# Nanobody design against a Xanthobacter autotrophicus Rieske protein

The target is a Rieske 2Fe-2S domain-containing protein from Xanthobacter autotrophicus.

Target sequence: MFTRVCKAETVPEGGMRLVIADSHLIVLAWPDNAEEMKAFQGVCPHSNTPLNEAEFDGTIITCPLHYWTWDLNSGDPVEPQECPLAQYPVKVEDGIVYIDTEGVTPLFAAP

Starting nanobody, numbered sequentially along the chain: QVQLQESGGGLVQPGGSLRLSCAASGTDSGLNRAGWYRQAPGKERELVASIRKDRPPKYAESVEGRFTISRDNVKNTLYLQMNSLKPEDTAMYYCRDFLYNSWGQGTQVTVSS

Co-folded model of the target and the binder:
Amino acid sequence: MFTRVCKAETVPEGGMRLVIADSHLIVLAWPDNAEEMKAFQGVCPHSNTPLNEAEFDGTIITCPLHYWTWDLNSGDPVEPQECPLAQYPVKVEDGIVYIDTEGVTPLFAAP
Amino acid sequence: QVQLQESGGGLVQPGGSLRLSCAASGTDSGLNRAGWYRQAPGKERELVASIRKDRPPKYAESVEGRFTISRDNVKNTLYLQMNSLKPEDTAMYYCRDFLYNSWGQGTQVTVSS
Repeated sequence: MFTRVCKAETVPEGGMRLVIADSHLIVLAWPDNAEEMKAFQGVCPHSNTPLNEAEFDGTIITCPLHYWTWDLNSGDPVEPQECPLAQYPVKVEDGIVYIDTEGVTPLFAAP
Repeated sequence: QVQLQESGGGLVQPGGSLRLSCAASGTDSGLNRAGWYRQAPGKERELVASIRKDRPPKYAESVEGRFTISRDNVKNTLYLQMNSLKPEDTAMYYCRDFLYNSWGQGTQVTVSS
């Protein structure tokens, strides 16, 4: 079920924004090479830390604690890490962002 | 809330040129993240060119060097200049605004002798 989250214009070009939908913490991003908005789990799979202070260069997001990185075009980890960011279905209608959290579980690396 | 109207399509011979226009109404910020798509009969709609604020334009490989996307902020209009047209460029061309997820109705481009 898609839930209304925010206006699309509040997500920076080549940037990201943390939002909450149905108690999920989610990173919304418009990566440099993407035409479509992307949505991924907003907590680091390693530290369970919110990614609101992560660095994002328009392609790669970096968690500030242990410097794990992901490509926000796909959610894939940058080697040697193997745990991806879970991806959420996202759509934009009439300038509004909707996210479907049903069936999506945030991923976590083993302790 | 954003309405898009394409124009400039038509019949042209191979090697010819056309300029497509997409006028946006309903907001000053329309077409800041926008693109041109095309769909030939029996094919899926494909991205031809896109433009984003403060980023270089992107082009499909099949049109790079021949097509140029641009935007006029005063007229709130997106353009696609198509040069050196080939029969394989024949398609319905659509304008899309990514921020509002709005599509135009399309304009037909036919490249034939």

All structures and binding outcomes here come from computer models, and none is measured.

## Trial 1: N101K

N101, in the binder's CDR3, hydrogen-bonds to the backbone of target V92. Replacing it with lysine is predicted to be deleterious, and the variant has no reliable bound position. A long, flexible lysine may be unable to reproduce the short amide's bond, even with acidic target residues nearby. The starting design remains the running best.

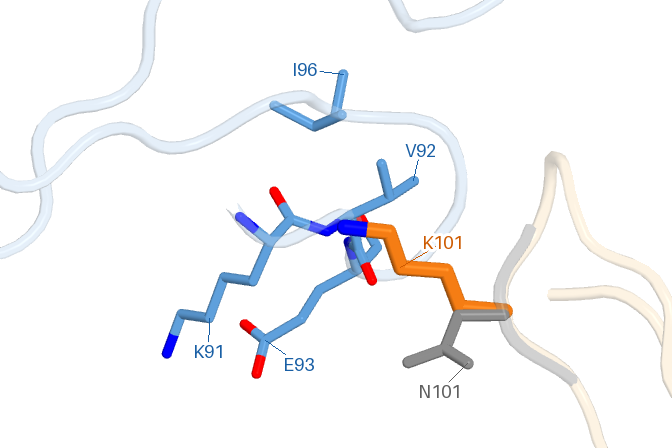
N101K overlaid on the earlier pose near target K91, V92, E93 and I96, with the old side chain gray, the new one orange and target residues blue. Each close-up shows one of several predicted models, with close polar atoms joined by dashes; the text follows the consensus of the predictions, so the two can differ.

## Trial 2: R33I/R55Y

Binder R33, in CDR1, forms a salt bridge with target E13, lies against target W30 and hydrogen-bonds to the backbone of target A34. R55, in CDR2, pairs with target D32. Predicted affinity decreases, and the complex becomes uncertain. Removing two positive charges from an acidic site is a plausible cause, though their effects cannot be separated.

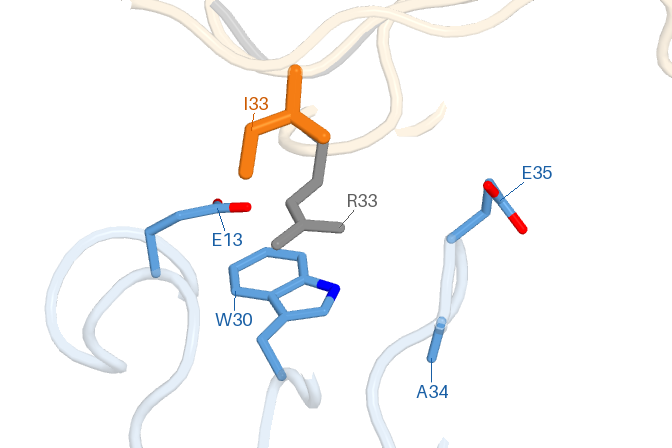
R33I overlaid on the earlier pose beside target E13, W30, A34 and E35.

## Trial 3: R52Y/Y100K

In CDR2, R52 hydrogen-bonds to the backbone of target D32. In CDR3, Y100 rests on target D94 and G95 and shares a main-chain hydrogen bond with the former. The pair is predicted to be deleterious, leaving no dependable placement. Tyrosine may lack arginine's flexible reach, or lysine may cover the target loop poorly.

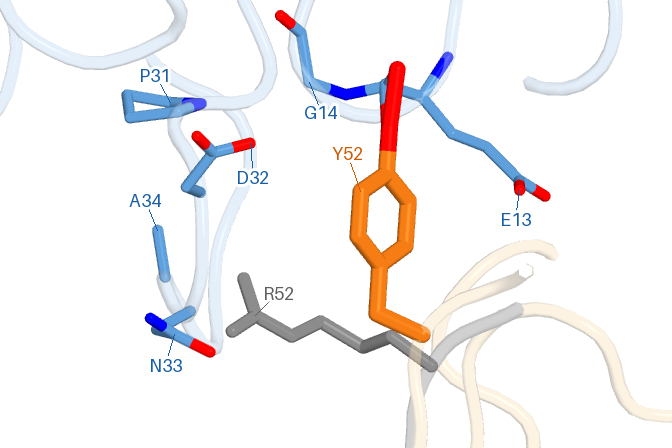
R52Y with target E13, G14 and P31 through A34.

## Trial 4: L99F/N101D

The binder's CDR3 residue L99 nestles against target A8, E9 and W30, while N101 bonds to the backbone of target V92. Predicted affinity falls, and the model cannot settle on a complex. Aspartate has no side-chain hydrogen-bond donor and adds negative charge near target E93 and D94, so it could explain the loss without the phenylalanine being at fault.

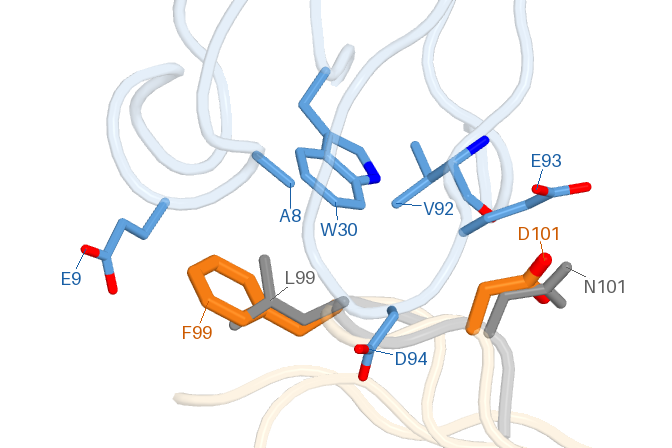
L99F/N101D among target A8, E9, W30, V92, E93 and D94.

## Trial 5: S50T/L99R

S50, in CDR2, hydrogen-bonds to target E35, and binder L99 covers the patch around target A8 and W30. These mutations are predicted to be deleterious, with no trustworthy bound structure. Threonine keeps a hydroxyl, whereas arginine puts a charge against a partly nonpolar surface. That makes L99R the more obvious suspect, but neither is isolated.

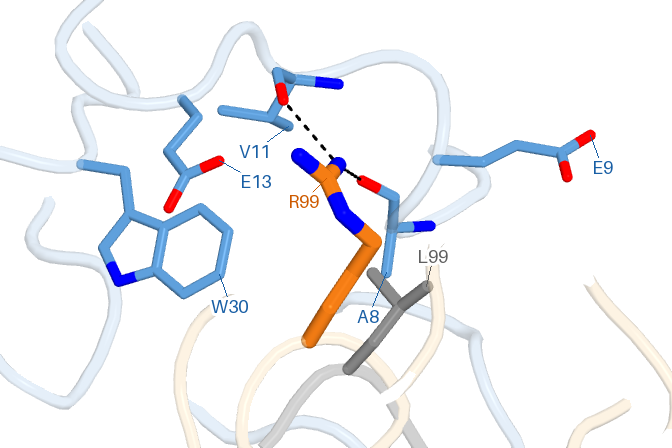
L99R near target A8, E9, V11, E13 and W30.

## Trial 6: R55K/Y100P

Binder R55 makes a salt bridge to target D32, and the main chain of Y100 bonds to that of target D94. Together the mutations lower predicted affinity and leave the binding mode unresolved. Proline lacks a backbone NH and restricts the loop's shape, which may disturb the main-chain pairing. Lysine's share is unknown.

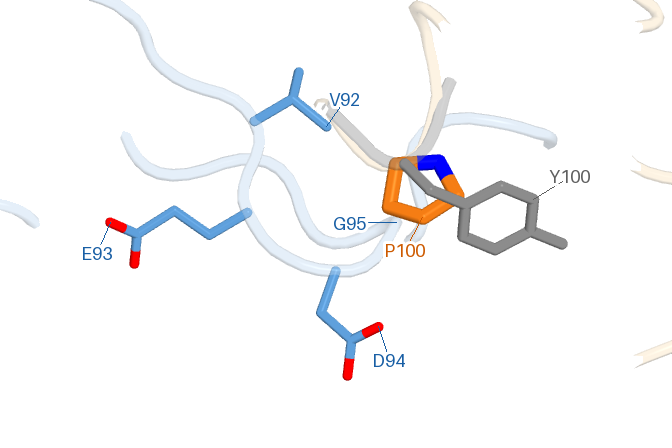
Y100P overlaid on the earlier pose beside target V92, E93, D94 and G95.

## Trial 7: R33W/K53I

Binder R33 engages target E13, W30 and A34, while K53, in CDR2, only grazes target E13. The result is a predicted decrease in affinity, without a credible docked structure. Both mutations remove positive charge near that glutamate. R33 has more contacts to lose, and a rigid indole probably cannot replace them.

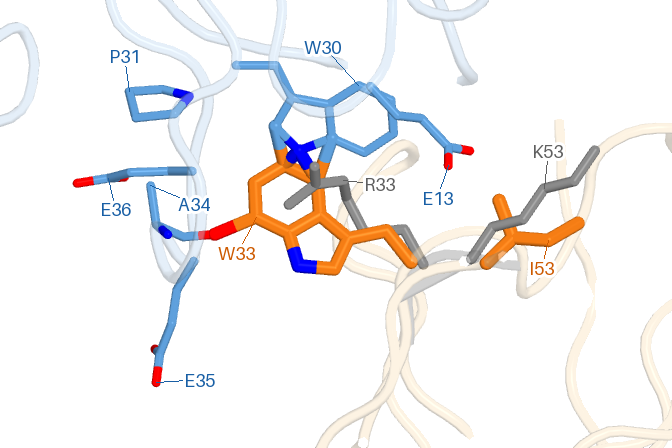
R33W/K53I with target E13, W30, P31, A34, E35 and E36.

## Trial 8: K58T

K58, in CDR2, hydrogen-bonds to the backbone of target N33 and forms a salt bridge with target E35. The mutation is predicted to be neutral and is not kept.

Threonine sits against target N33. Binder Y37 now touches and hydrogen-bonds to target E35, and binder D54 gains a backbone hydrogen bond to target E13. Meanwhile, binder Q1 and R52 lose their bonds to target D94 and D32, respectively. The gains seem to offset the losses, suggesting that the lysine's charge is dispensable.

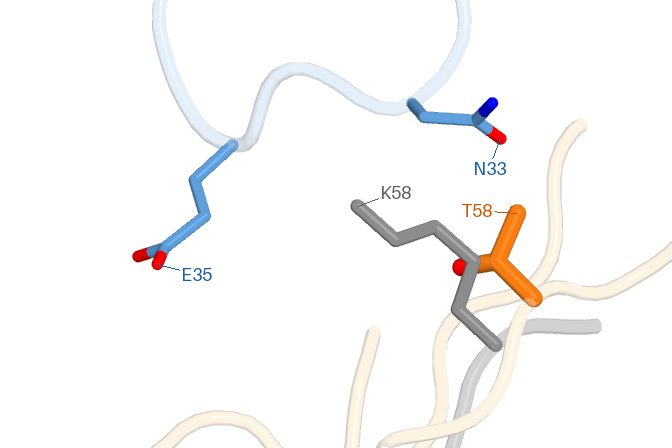
K58T beside target N33 and E35.

## Trial 9: R55T/Y100H

Binder R55 pairs with target D32, and Y100 lies over target D94 and G95. This combination is predicted to be deleterious, and its placement is unreliable. Threonine gives up the salt bridge and histidine offers a smaller, more polar ring, but the contacts do not show whether either change is responsible.

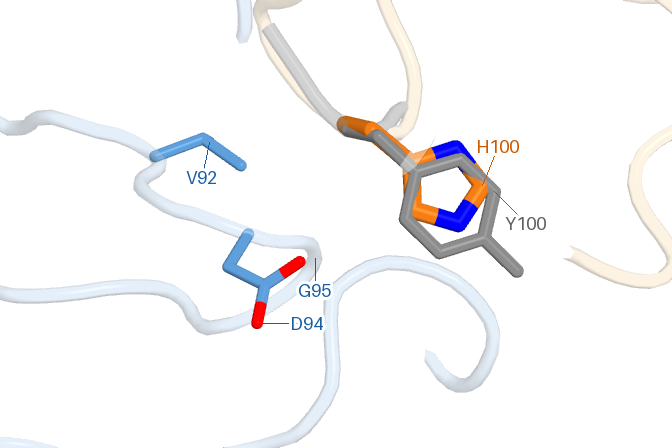
Y100H near target V92, D94 and G95.

## Trial 10: S50T/R55Y

Both positions are in CDR2, where S50 bonds to target E35 and R55 to target D32. Predicted affinity decreases, with no well-defined complex. An added methyl might crowd position 50, or a ring might fit poorly at 55. Each mutation has now appeared in two unfavorable pairs, but never alone.

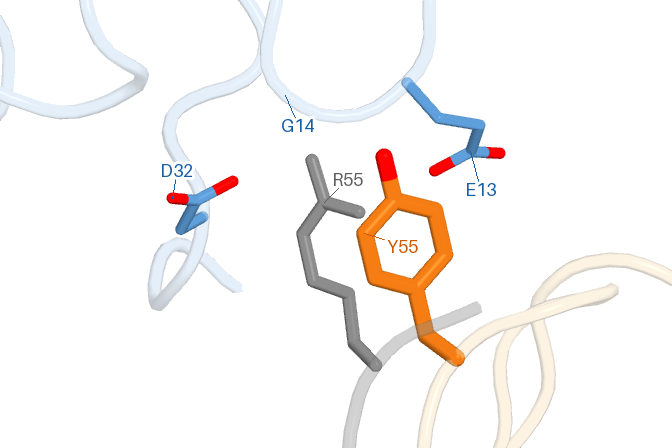
R55Y with target E13, G14 and D32.

## Trial 11: R55N/Y100V

Binder R55 supplies a salt bridge to target D32, while Y100 contacts target D94 and G95. Predicted affinity is essentially unchanged, so the starting design stays the running best.

The new asparagine only brushes target D32, the valine retains contact with target G95, and binder N101 gains packing against target V92. Apparently neither the salt bridge nor the aromatic ring is essential here, so their loss alone is a poor explanation for the earlier decreases.

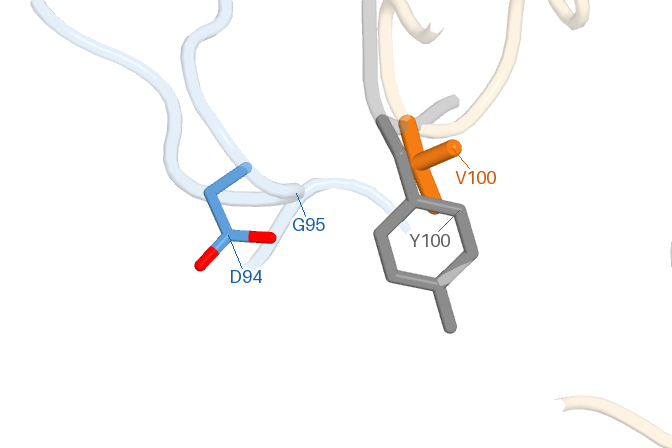
Y100V beside target D94 and G95.

## Trial 12: L99A

Binder L99 lies against target A8 and E9, in a short helix, and against target W30. Trimming it to alanine is predicted to be deleterious, and the model no longer places the binder with certainty. This single mutation suggests that the patch needs a side chain large enough to cover it.

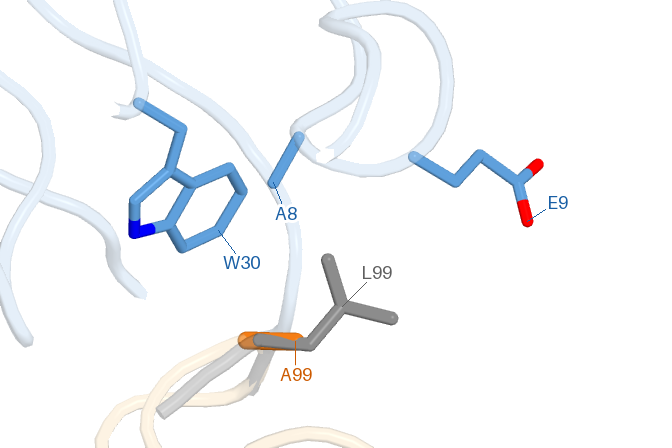
L99A facing target A8, E9 and W30.

## Trial 13: R33L

Binder R33 combines a salt bridge to target E13, packing against target W30 and a hydrogen bond to the backbone of target A34. With leucine, predicted affinity drops and no convincing complex emerges. Leucine offers hydrocarbon surface but neither polar interaction. Arginine's charged tip therefore seems important, consistent with the pairs containing R33I and R33W.

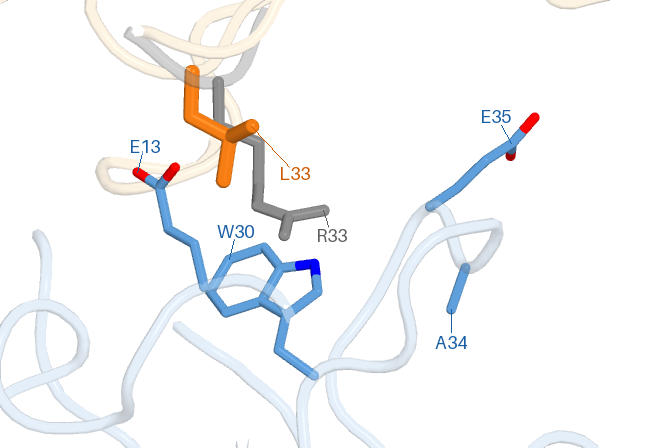
R33L among target E13, W30, A34 and E35.

## Trial 14: R55K/L99S

Binder R55 pairs with target D32, and L99 contacts target A8, E9 and W30. The double mutation is predicted to be deleterious, leaving the bound orientation in doubt. Serine, like alanine, probably leaves the patch uncovered, which could account for the result whatever the lysine does.

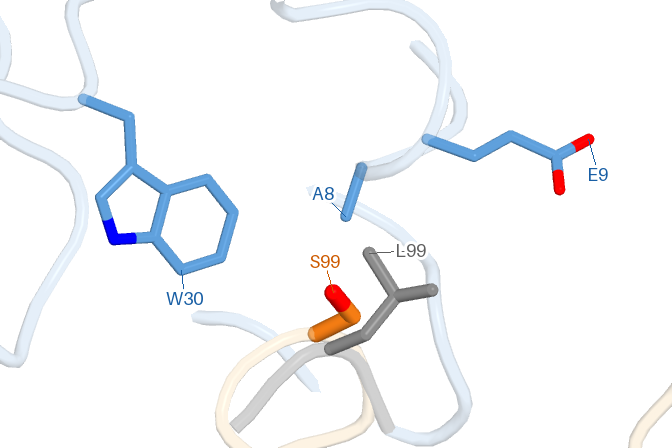
L99S facing target A8, E9 and W30.

## Trial 15: F98M/Y100W

In CDR3, F98 rests against target E35, and Y100 runs along target D94 and G95. Predicted affinity increases, and this variant becomes the running best.

Methionine contacts target W30 instead, while tryptophan keeps the tyrosine's packing partners and main-chain bond. Binder Y37 gains a hydrogen bond to target E35, and binder R52 a salt bridge to target D32. Binder Q1 loses its bond to target D94, and K58 its salt bridge to target E35. A flexible methionine may suit the target's indole, and a larger ring may cover the loop better, but the credit belongs to the pair.

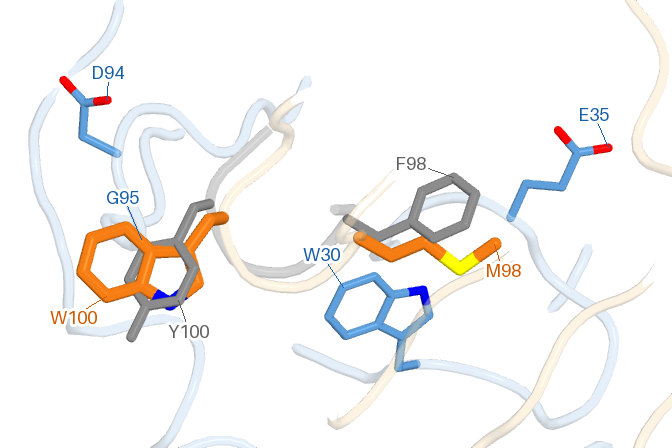
F98M/Y100W with target W30, E35, D94 and G95.

## Trial 16: S29P/R96D

S29, in CDR1, has no persistent contact with the target, whereas R96, in CDR3, forms a salt bridge with target E36. The pair is predicted to be strongly deleterious, and no reliable complex remains. Charge reversal probably turns attraction into repulsion beside target E35 and E36, although proline could also distort CDR1.

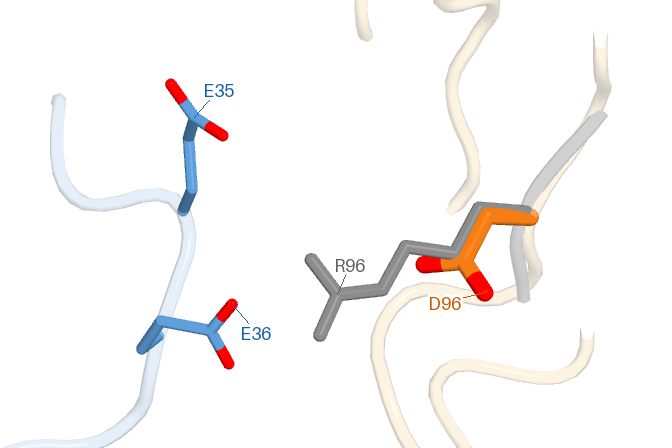
R96D overlaid on the earlier pose next to target E35 and E36.

## Trial 17: K58N

In the running best, binder K58 makes only marginal contact with target N33. Asparagine brings a large increase in predicted affinity and is carried forward with F98M/Y100W.

N58 fits against target N33. Binder R33 gains a hydrogen bond to the backbone of target W30, and R55 now touches target G14 and bonds to the backbone of target D57. Binder R52 loses a salt bridge to target E13. A compact amide may let CDR2 settle more closely. Shortening alone may not suffice, since K58T is neutral in the model, though on a different background.

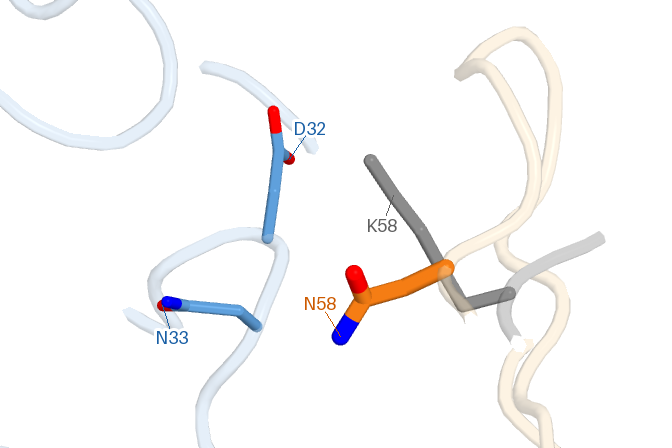
K58N beside target D32 and N33.

## Trial 18: R55K/N101Y

Binder R55 now lies against target E13 and G14, pairs with target D32 and bonds to the backbone of target D57. Binder N101 hydrogen-bonds to target E93. Predicted affinity decreases sharply, and the binding mode is uncertain. Lysine may not sustain arginine's spread of contacts, and tyrosine may be too bulky beside the target's strand. Either could dominate.

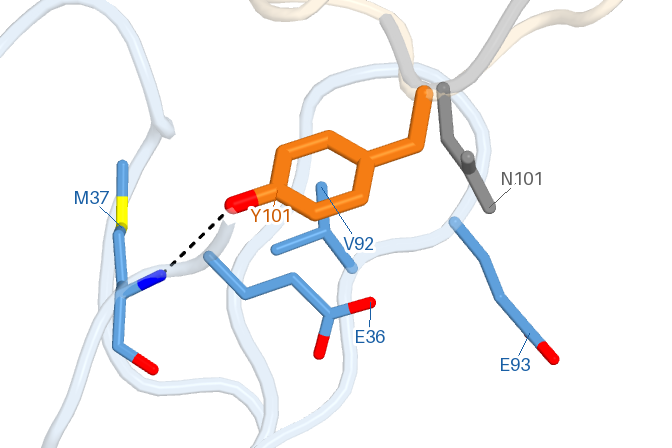
N101Y near target E36, M37, V92 and E93.

## Trial 19: D54N/L99Y

D54, in CDR2, makes no lasting target contact. Binder L99 contacts target A8 and W30 and shares a main-chain hydrogen bond with target G95. The pair is predicted to be beneficial and becomes the running best.

Tyrosine preserves those contacts, adds packing against target E9 and hydrogen-bonds to target E13, while binder R33 loses its bond to the backbone of target W30. The ring plausibly covers the patch as its hydroxyl reaches the glutamate, which phenylalanine could not do. N54 still has no regular partner, but removing a negative charge near an acidic surface may also help.

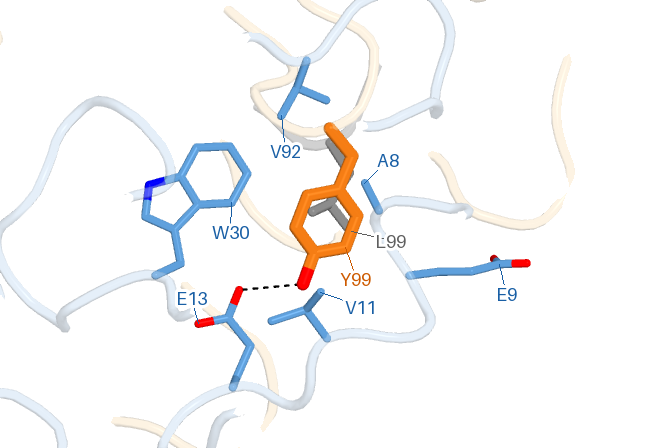
L99Y among target A8, E9, V11, E13, W30 and V92.

## The final design and what the target wants

The best design overall carries D54N/K58N/F98M/L99Y/Y100W. Its predicted affinity is far higher than that of the starting design, and its interface is modelled with confidence.

Final sequence: QVQLQESGGGLVQPGGSLRLSCAASGTDSGLNRAGWYRQAPGKERELVASIRKNRPPNYAESVEGRFTISRDNVKNTLYLQMNSLKPEDTAMYYCRDMYWNSWGQGTQVTVSS

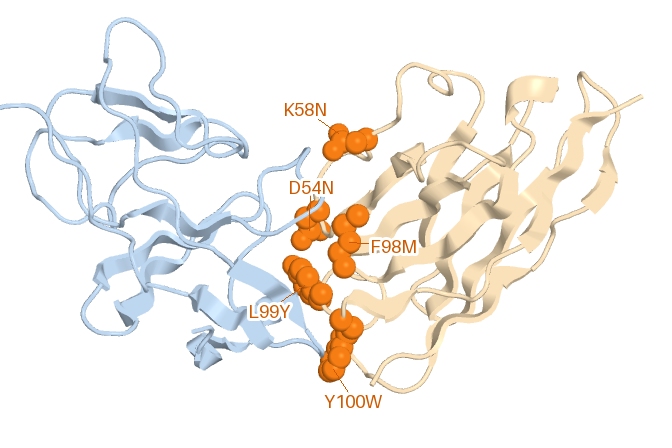
The final complex, with the target pale blue, the binder pale orange and side chains that differ from the start as orange spheres.

The predictions favor arginines facing this site's acidic loops: binder R33 at target E13, R52 and R55 at target D32, and R96 at target E36. Each also hydrogen-bonds to the target's backbone. The evidence is most direct for R33, whereas R55 is replaceable in one early pair. Binder framework residues Y37 and L47 flank target E35.

In CDR3, the predictions favor a large, uncharged side chain at 99 over target A8, E9 and W30, with tyrosine also reaching target E13. Binder M98 against target W30 and W100 over target D94 and G95 are favored as a pair, and main-chain bonds tie binder positions 99 and 100 to that loop. Asparagine suits binder position 58, against target N33, and position 101, beside target E93.

The clearest things to avoid, according to the predictions, are a hydrophobic replacement for binder R33, a tiny side chain at 99 and lysine at 101. Aspartate at 96 or 101 and proline at 100 also look unfavorable, though they appear only in pairs. Positive charge seems useful where it has a well-placed partner, rather than everywhere on the binder.